Substitutions in a minibinder against a Xanthomonadales arsenate reductase

The binder covers a largely polar surface of arsenate reductase from unclassified Xanthomonadales, where loops meet short stretches of helix bearing arginine, serine and threonine side chains. The binder is a 64-residue, two-helix protein. All structures and binding outcomes here are computed, not measured.

Target sequence: MRANDQPPVEMFGLEHCDTCKKARKWLATAGIAVRFSDYRQQPIAGEQLKAWGTELGWEALVNRSGTTWRNLLPQRQHPGTAAEYVLLVRENPSLLRRPILLVDGKVTLGFSHGLYEKLFA

Starting binder: DEEEKDIEELYKELEDKVDDLEDMIQNGEDVDFEEIYRRIKKIEALAYELIYKIIKYIKRKKKQ

In silico complex, binder last:
Amino acid sequence: MRANDQPPVEMFGLEHCDTCKKARKWLATAGIAVRFSDYRQQPIAGEQLKAWGTELGWEALVNRSGTTWRNLLPQRQHPGTAAEYVLLVRENPSLLRRPILLVDGKVTLGFSHGLYEKLFA
Amino acid sequence: DEEEKDIEELYKELEDKVDDLEDMIQNGEDVDFEEIYRRIKKIEALAYELIYKIIKYIKRKKKQ
């Protein structure tokens, strides 16, 4: 049987994001291997974004409380379809709430010490 | 144009840091004002670097 060092944890985020850096540091300190993908460099497939938007709700997945959202043209601030949300995220990657953590198919958004302590308890 | 690409990349990084900070403040459980201050200083530094590069870029284009 071949040995296979496959991390059970995947993270999507942005390389320079401070919250993503904190999450990655927490995982490293806990001895948990993670596969990190920067979604400006490797865009998330539209079908994957739609799946997360359906599962979590678009208002949870997309940061509507920040400067990037406020700077959208007013008509773009009322997306009516999943396809429109995907387009907004593709055009404005900063809108996607991050990090996005996958552990055994379970999706978790954001980072705090408490959240990750509970998740990996 | 390498200068133009550098400017675009810095602007994207600035956007990311601002949105990340706003999200942390709004959705974080334990607001750490020292961390907020550190992140604001990073944002300020990026803004100054961006302005400097834009000025340099514009001066070069005017000479052409």

Each trial modifies the current lead, initially the starting binder, and is compared with it.

Trial 1 combines Asp19Gln and Arg39His. Binder Asp19, in the first helix, hydrogen-bonds to the backbone of target Thr67 and Thr68 and to the Thr68 and Ser94 side chains. Arg39, in the second helix, contacts target Asp18 and Thr19. According to the prediction, the pair makes the binder far worse at holding the target. No reliable pose emerges. Removing a carboxylate from a cluster of hydrogen-bond donors may be costly, though either substitution could be responsible.

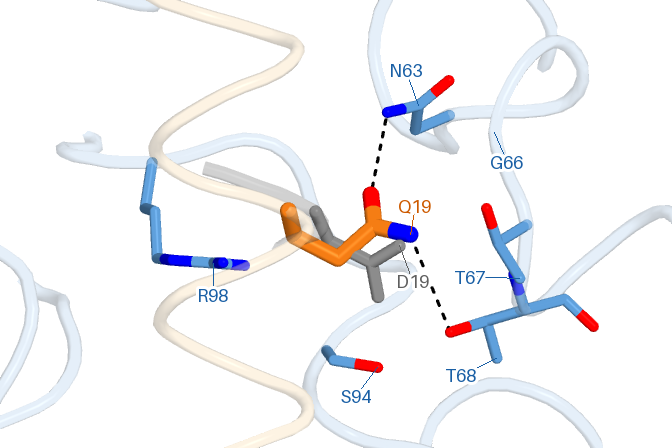
Asp19Gln near target Thr67, Thr68 and Ser94, with the old side chain gray, the new one orange and target residues blue. These views use one predicted model apiece and draw its polar contacts as dashes; the text goes by what most predictions agree on, which may be fewer bonds.

Trial 2 introduces Asp19Asn and Asp20Asn. Binder Asp20, next to the Asp19 network, rests against target Cys17 and hydrogen-bonds to Thr19 and the backbone of Asp18 and Thr19. In this variant, predicted recognition of the target is poorer, and the binder's placement is uncertain. Asparagine keeps aspartate's size, which suggests that charge or hydrogen-bond acceptance matters at one or both positions.

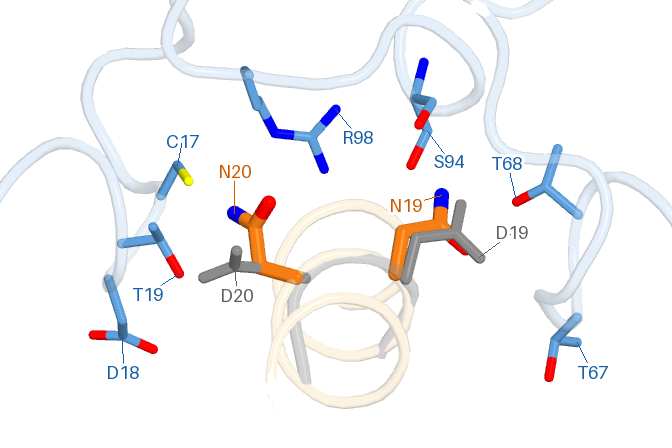
Asp19Asn and Asp20Asn laid onto the earlier pose, near target Cys17, Thr19, Thr68 and Ser94.

Trial 3 tests Glu22Thr. Binder Glu22, in the first helix, lies against target Gly66 and Thr67, hydrogen-bonds to Thr67 and forms a salt bridge with Arg70. The binder is now predicted to bind more readily, and this variant becomes the current lead. Thr22 keeps only the Gly66 contact, but binder Asp19 gains a backbone hydrogen bond with target Asn63, and Val18 settles against target Thr67. Binder Glu15 loses its bond to target Ser94. The shorter side chain may let the helix seat better.

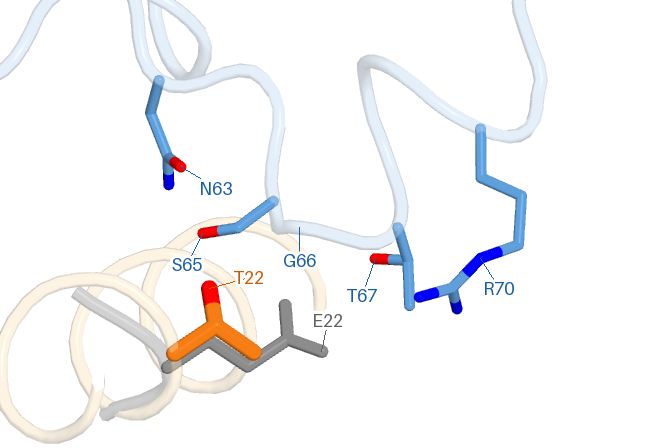
Glu22Thr near target Gly66, Thr67 and Arg70.

Trial 4 pairs Glu13Asp with Asp20Phe. Binder Glu13 touches target His16, while Asp20 now contacts target Cys17 and forms a salt bridge with Arg98. Compared with the current lead, the pair is predicted to reduce affinity sharply. No dependable pose results. A bulky, nonpolar ring probably suits the polar site at position 20 poorly, although its effect is not isolated.

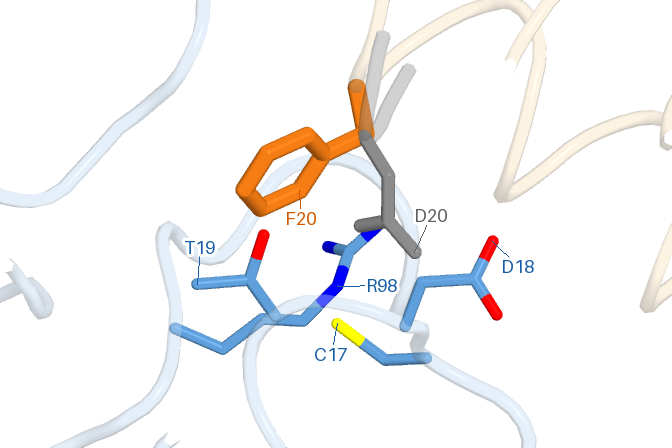
Asp20Phe near target Cys17, Asp18, Thr19 and Arg98.

Trial 5 makes Asp16Lys and Glu35Leu. Binder Asp16, in the first helix, contacts target Leu14, Ser94 and Arg98 and forms a salt bridge with Arg40. Glu35, in the second helix, pairs with target Lys22. The combination appears highly detrimental to predicted binding, and the complex cannot be placed with confidence. Both substitutions remove a salt-bridge partner, and Lys16 would plausibly be repelled by the target's arginines.

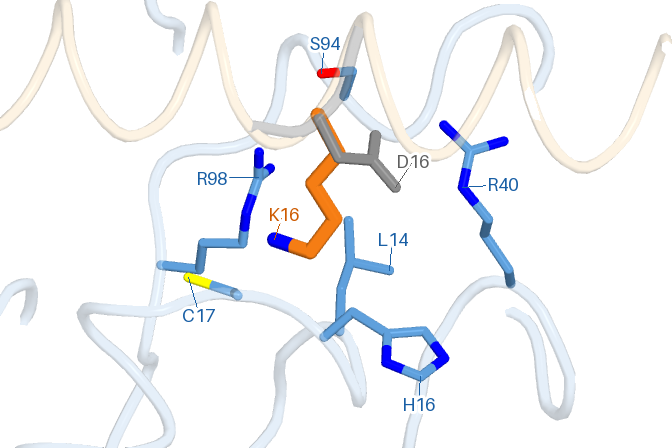
Asp16Lys laid onto the earlier pose, near target Leu14, Arg40, Ser94 and Arg98.

Trial 6 tests Asp23Glu alone. Binder Asp23, in the first helix, lies against target Arg97 and forms a salt bridge with it. What the substitution does to modelled binding is weaken it greatly. Glu23 keeps the bridge and binder Gln26 gains a hydrogen bond to target Ser65, but Asn27 loses target Arg97 and Glu29 loses target Ser112. The extra methylene may displace this end of the helix, so charge alone seems insufficient.

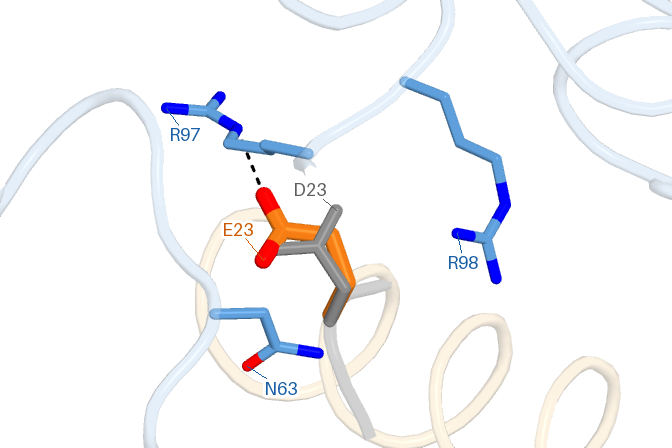
Asp23Glu near target Asn63, Arg97 and Arg98.

Trial 7 combines Asp20Gln and Asn27Asp. Binder Asp20 contacts target Cys17 and Arg98, and Asn27, late in the first helix, touches target Arg97. The prediction is that the pair leaves the binder much worse at holding the target, with no trustworthy pose. Any attraction between the new aspartate and target Arg97 may be outweighed by losing the carboxylate at position 20.

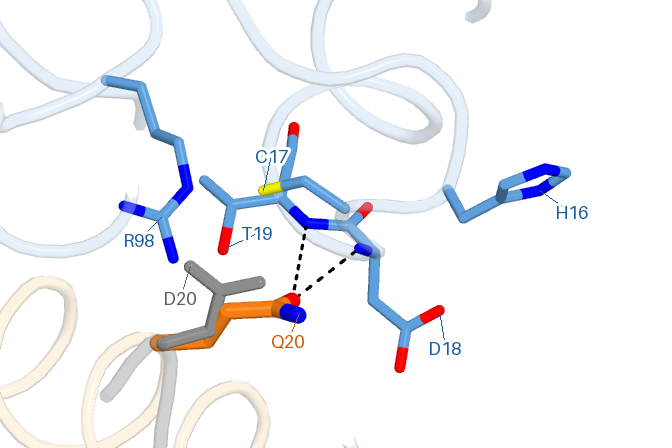
Asp20Gln near target Cys17, Thr19 and Arg98.

Trial 8 makes Asp16Asn and Asp20Gln, replacing the binder's salt-bridge partners for target Arg40 and Arg98, respectively. Predicted recognition is far poorer in this variant, and its pose is unresolved. Neutral amides can still hydrogen-bond, so the result suggests a need for negative charge at one or both sites.

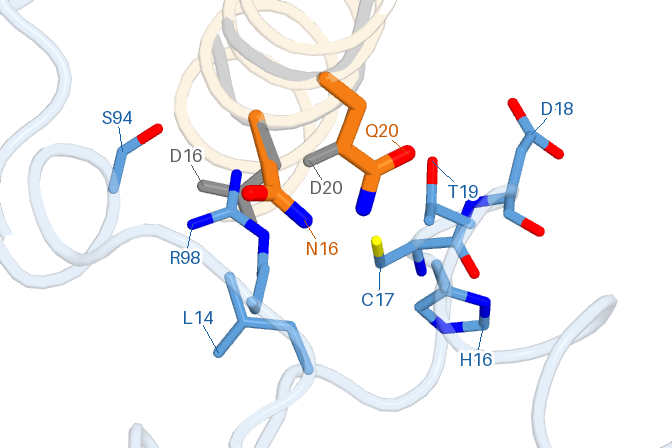
Asp16Asn and Asp20Gln laid onto the earlier pose, near target Cys17, Ser94 and Arg98.

Trial 9 introduces Asp19Leu and Arg39Lys. Binder Asp19 bonds to target Asn63, Thr67, Thr68 and Ser94, while Arg39 contacts target Asp18 and Thr19 and lies near the like-charged Lys22. The binder is now expected to bind much less readily. No credible pose is obtained. Leucine's side chain cannot accept hydrogen bonds, a likely liability, though Lys39 may also contribute.

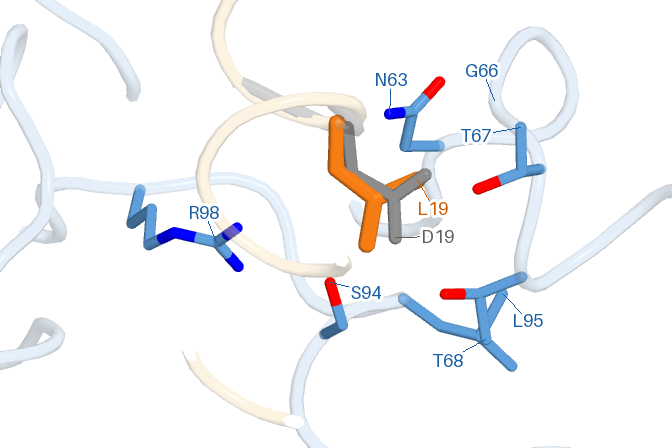
Asp19Leu laid onto the earlier pose, near target Thr67, Thr68 and Ser94.

Trial 10 pairs Lys12Ile with Gln26Val, both in the first helix. Binder Lys12 lies against the like-charged target Arg40, and Gln26 touches target Ser65. Relative to the current lead, the pair is predicted to enhance affinity, and both substitutions are carried forward. Ile12 and Val26 keep the same partners. Near target Lys22, binder Glu35 loses its salt bridge and Arg38 is no longer close enough to repel. Removing the positive charge beside target Arg40 plausibly helps, but neither substitution is tested alone.

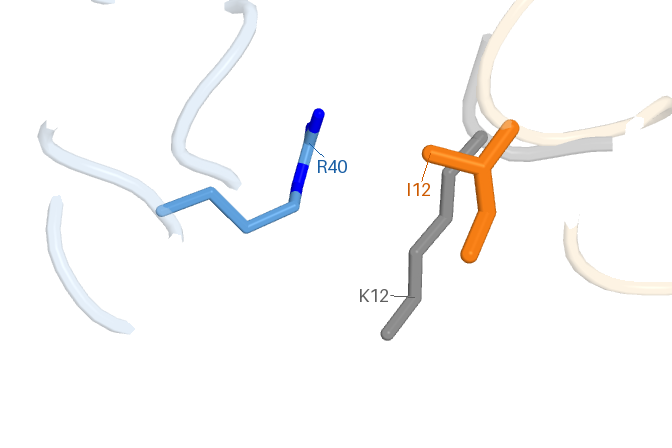
Lys12Ile beside target Arg40.

Trial 11 tests Asn27His, at the binder residue that touches target Arg97 one turn beyond Asp23. The substitution appears detrimental to computed binding. His27 still touches the same arginine, so the contacts do not explain the decline.

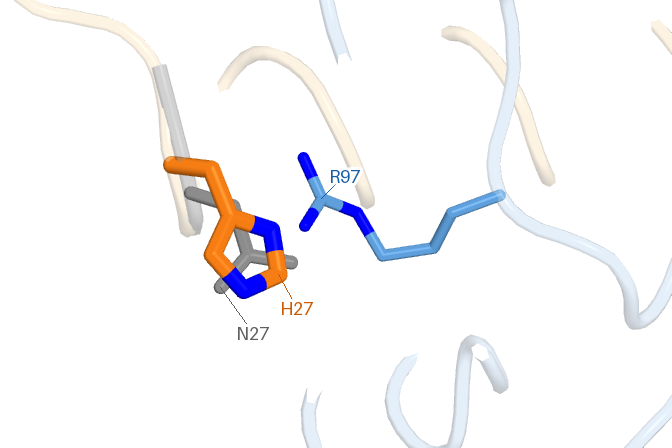
Asn27His beside target Arg97.

Trial 12 combines Asp19Glu and Arg39Tyr. Binder Asp19 holds its network around target Thr67 and Thr68, and Arg39 contacts target Asp18 and hydrogen-bonds to Thr19. The predicted effect on binding is to weaken it severely. Glu19 retains most of the network but only touches target Ser94, and Tyr39 loses the bond to target Thr19. Binder Asp16 also loses its bond to target Ser94, and Val26 leaves target Ser65, although Glu35 regains its salt bridge. The longer acid may shift the helix, with the tyrosine possibly adding to the cost.

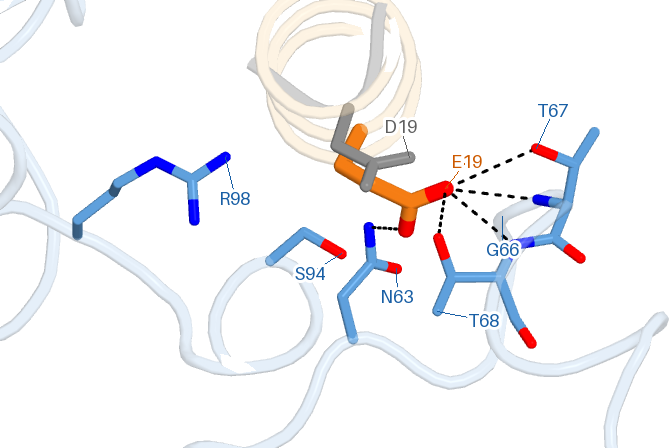
Asp19Glu near target Asn63, Thr67, Thr68 and Ser94.

Trial 13 tests Lys61Val near the end of the binder's second helix, where the lysine makes no lasting target contact. According to the prediction, the binder is about as good at holding the target as before, and the current lead stays. Val61 also lacks a steady contact, which probably explains the indifference.

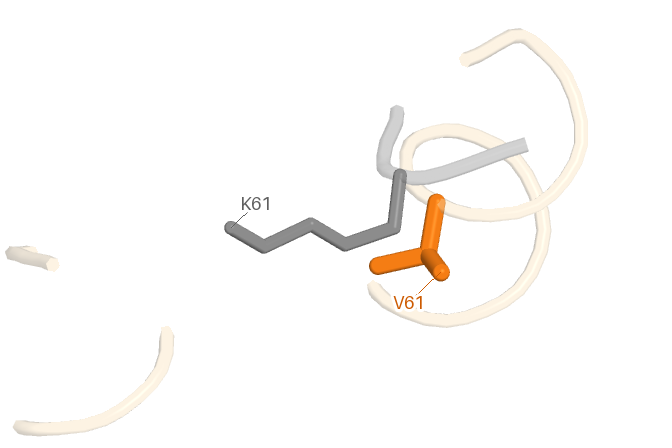
Lys61Val, with no target residue close enough to draw.

Trial 14 introduces Glu13Lys and Val18Glu in the first helix. Binder Glu13 touches target His16, and Val18 rests against target Thr67. In this variant, predicted recognition is better, and it becomes the current lead. Lys13 keeps the His16 contact, while Glu18 only grazes Thr67. Binder Asp20 trades its salt bridge with target Arg98 for hydrogen bonds to target Thr19, moving near the like-charged Asp18. Those bonds may account for the gain, which cannot be assigned to either substitution.

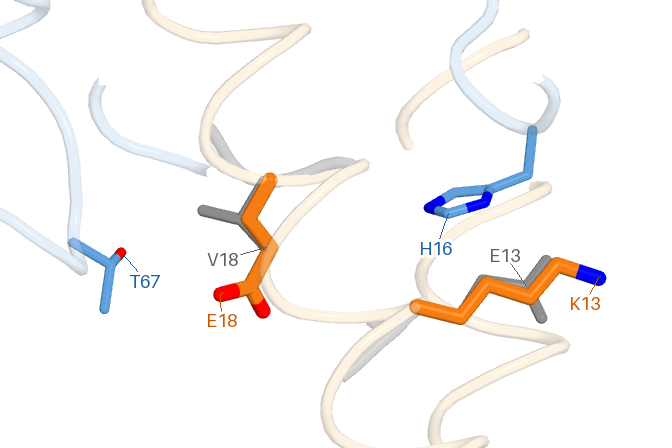
Glu13Lys and Val18Glu near target His16 and Thr67.

Trial 15 makes Lys13His and Asp19Glu. Binder Lys13 touches target His16, and Asp19 bonds to target Asn63, Thr67, Thr68 and Ser94. The binder is now predicted to bind less readily. His13 keeps its contact, but, as in trial 12, neither Glu19 nor binder Asp16 hydrogen-bonds to target Ser94. Binder Lys17 and Asp20 each lose a bond to the target backbone, though Asp20 regains target Arg98. The recurring pattern suggests that glutamate is too long for position 19.

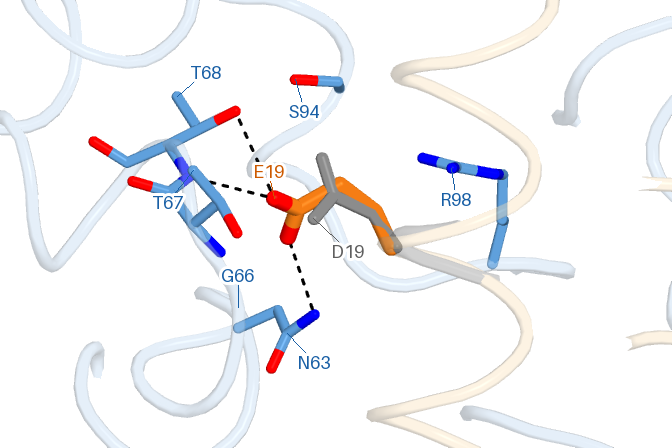
Asp19Glu near target Asn63, Thr67, Thr68 and Ser94.

Trial 16 pairs Glu15Met with Asp23Asn. Binder Glu15, in the first helix, only brushes target Thr68 and Ser94, whereas Asp23 forms the salt bridge with target Arg97. Compared with the current lead, the pair is predicted to reduce affinity greatly. Met15 contacts target Thr67, and Asn23 touches Arg97 without the bridge. The lost charge pair is the likelier cause, though it is not isolated.

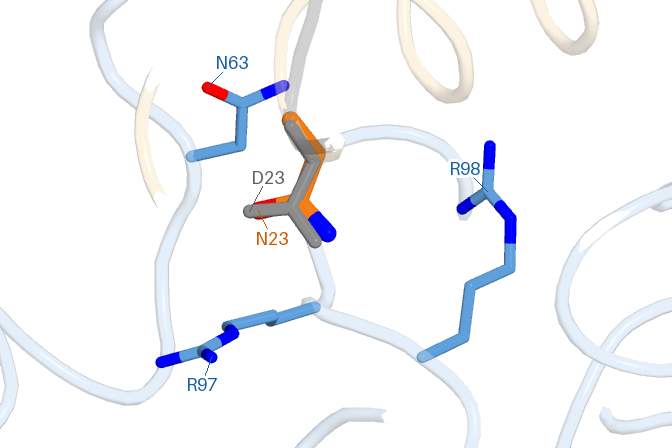
Asp23Asn near target Asn63, Arg97 and Arg98.

Trial 17 combines Glu15Asp and Asp23Arg, again altering the binder's faint contact with target Thr68 and Ser94 and its bridge to target Arg97. The pair appears strongly detrimental to predicted binding, and no reliable pose is found. Placing arginine opposite arginine probably turns attraction into repulsion.

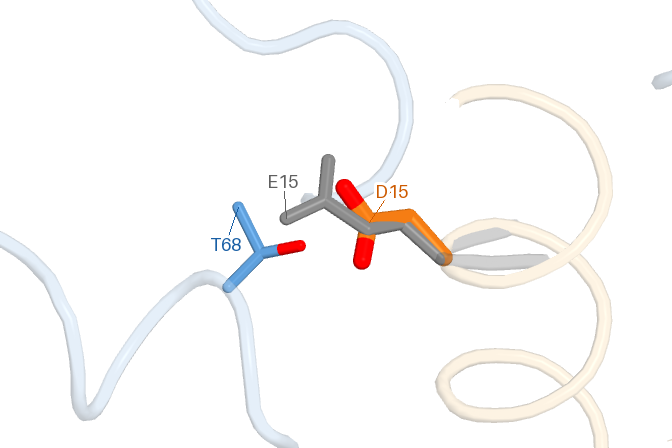
Glu15Asp laid onto the earlier pose, near target Thr68.

The best design overall is the trial 14 variant, carrying Lys12Ile, Glu13Lys, Val18Glu, Glu22Thr and Gln26Val. It is predicted to bind far better than the starting binder, and its interface is modelled with confidence.

Final binder: DEEEKDIEELYIKLEDKEDDLTDMIVNGEDVDFEEIYRRIKKIEALAYELIYKIIKYIKRKKKQ

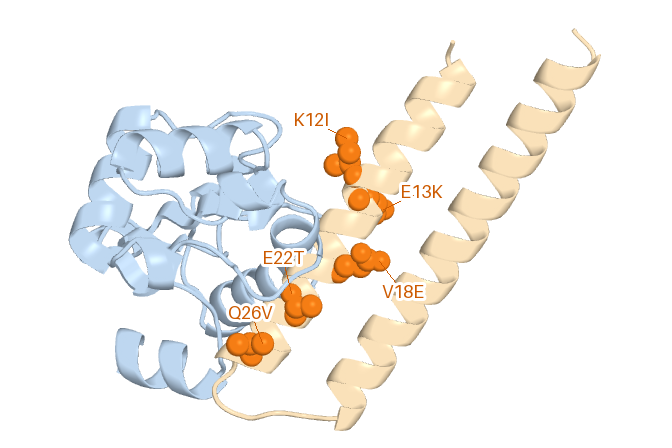
The final complex, with the target pale blue, the binder pale orange and side chains that differ from the start as orange spheres.

The predictions favor a row of short acidic side chains along the binder's first helix: Asp16 at target Arg40 and Ser94, Asp19 at Thr67, Thr68 and Ser94, Asp20 at the Cys17 to Thr19 segment, and Asp23 at Arg97. Every variant altering one of them fares worse, although only Asp23 is changed alone. Around this row, the predictions favor a small threonine at binder position 22 and asparagine over histidine at 27. Nonpolar Ile12 with Val26, and Lys13 with Glu18, are supported only as pairs. In the second helix, Glu35 pairs with target Lys22, while Arg39 and Lys42 meet target Asp18, but their individual contributions are untested. The changes to avoid are neutralizing, reversing or lengthening the four aspartates, even where a longer acid keeps the salt bridge.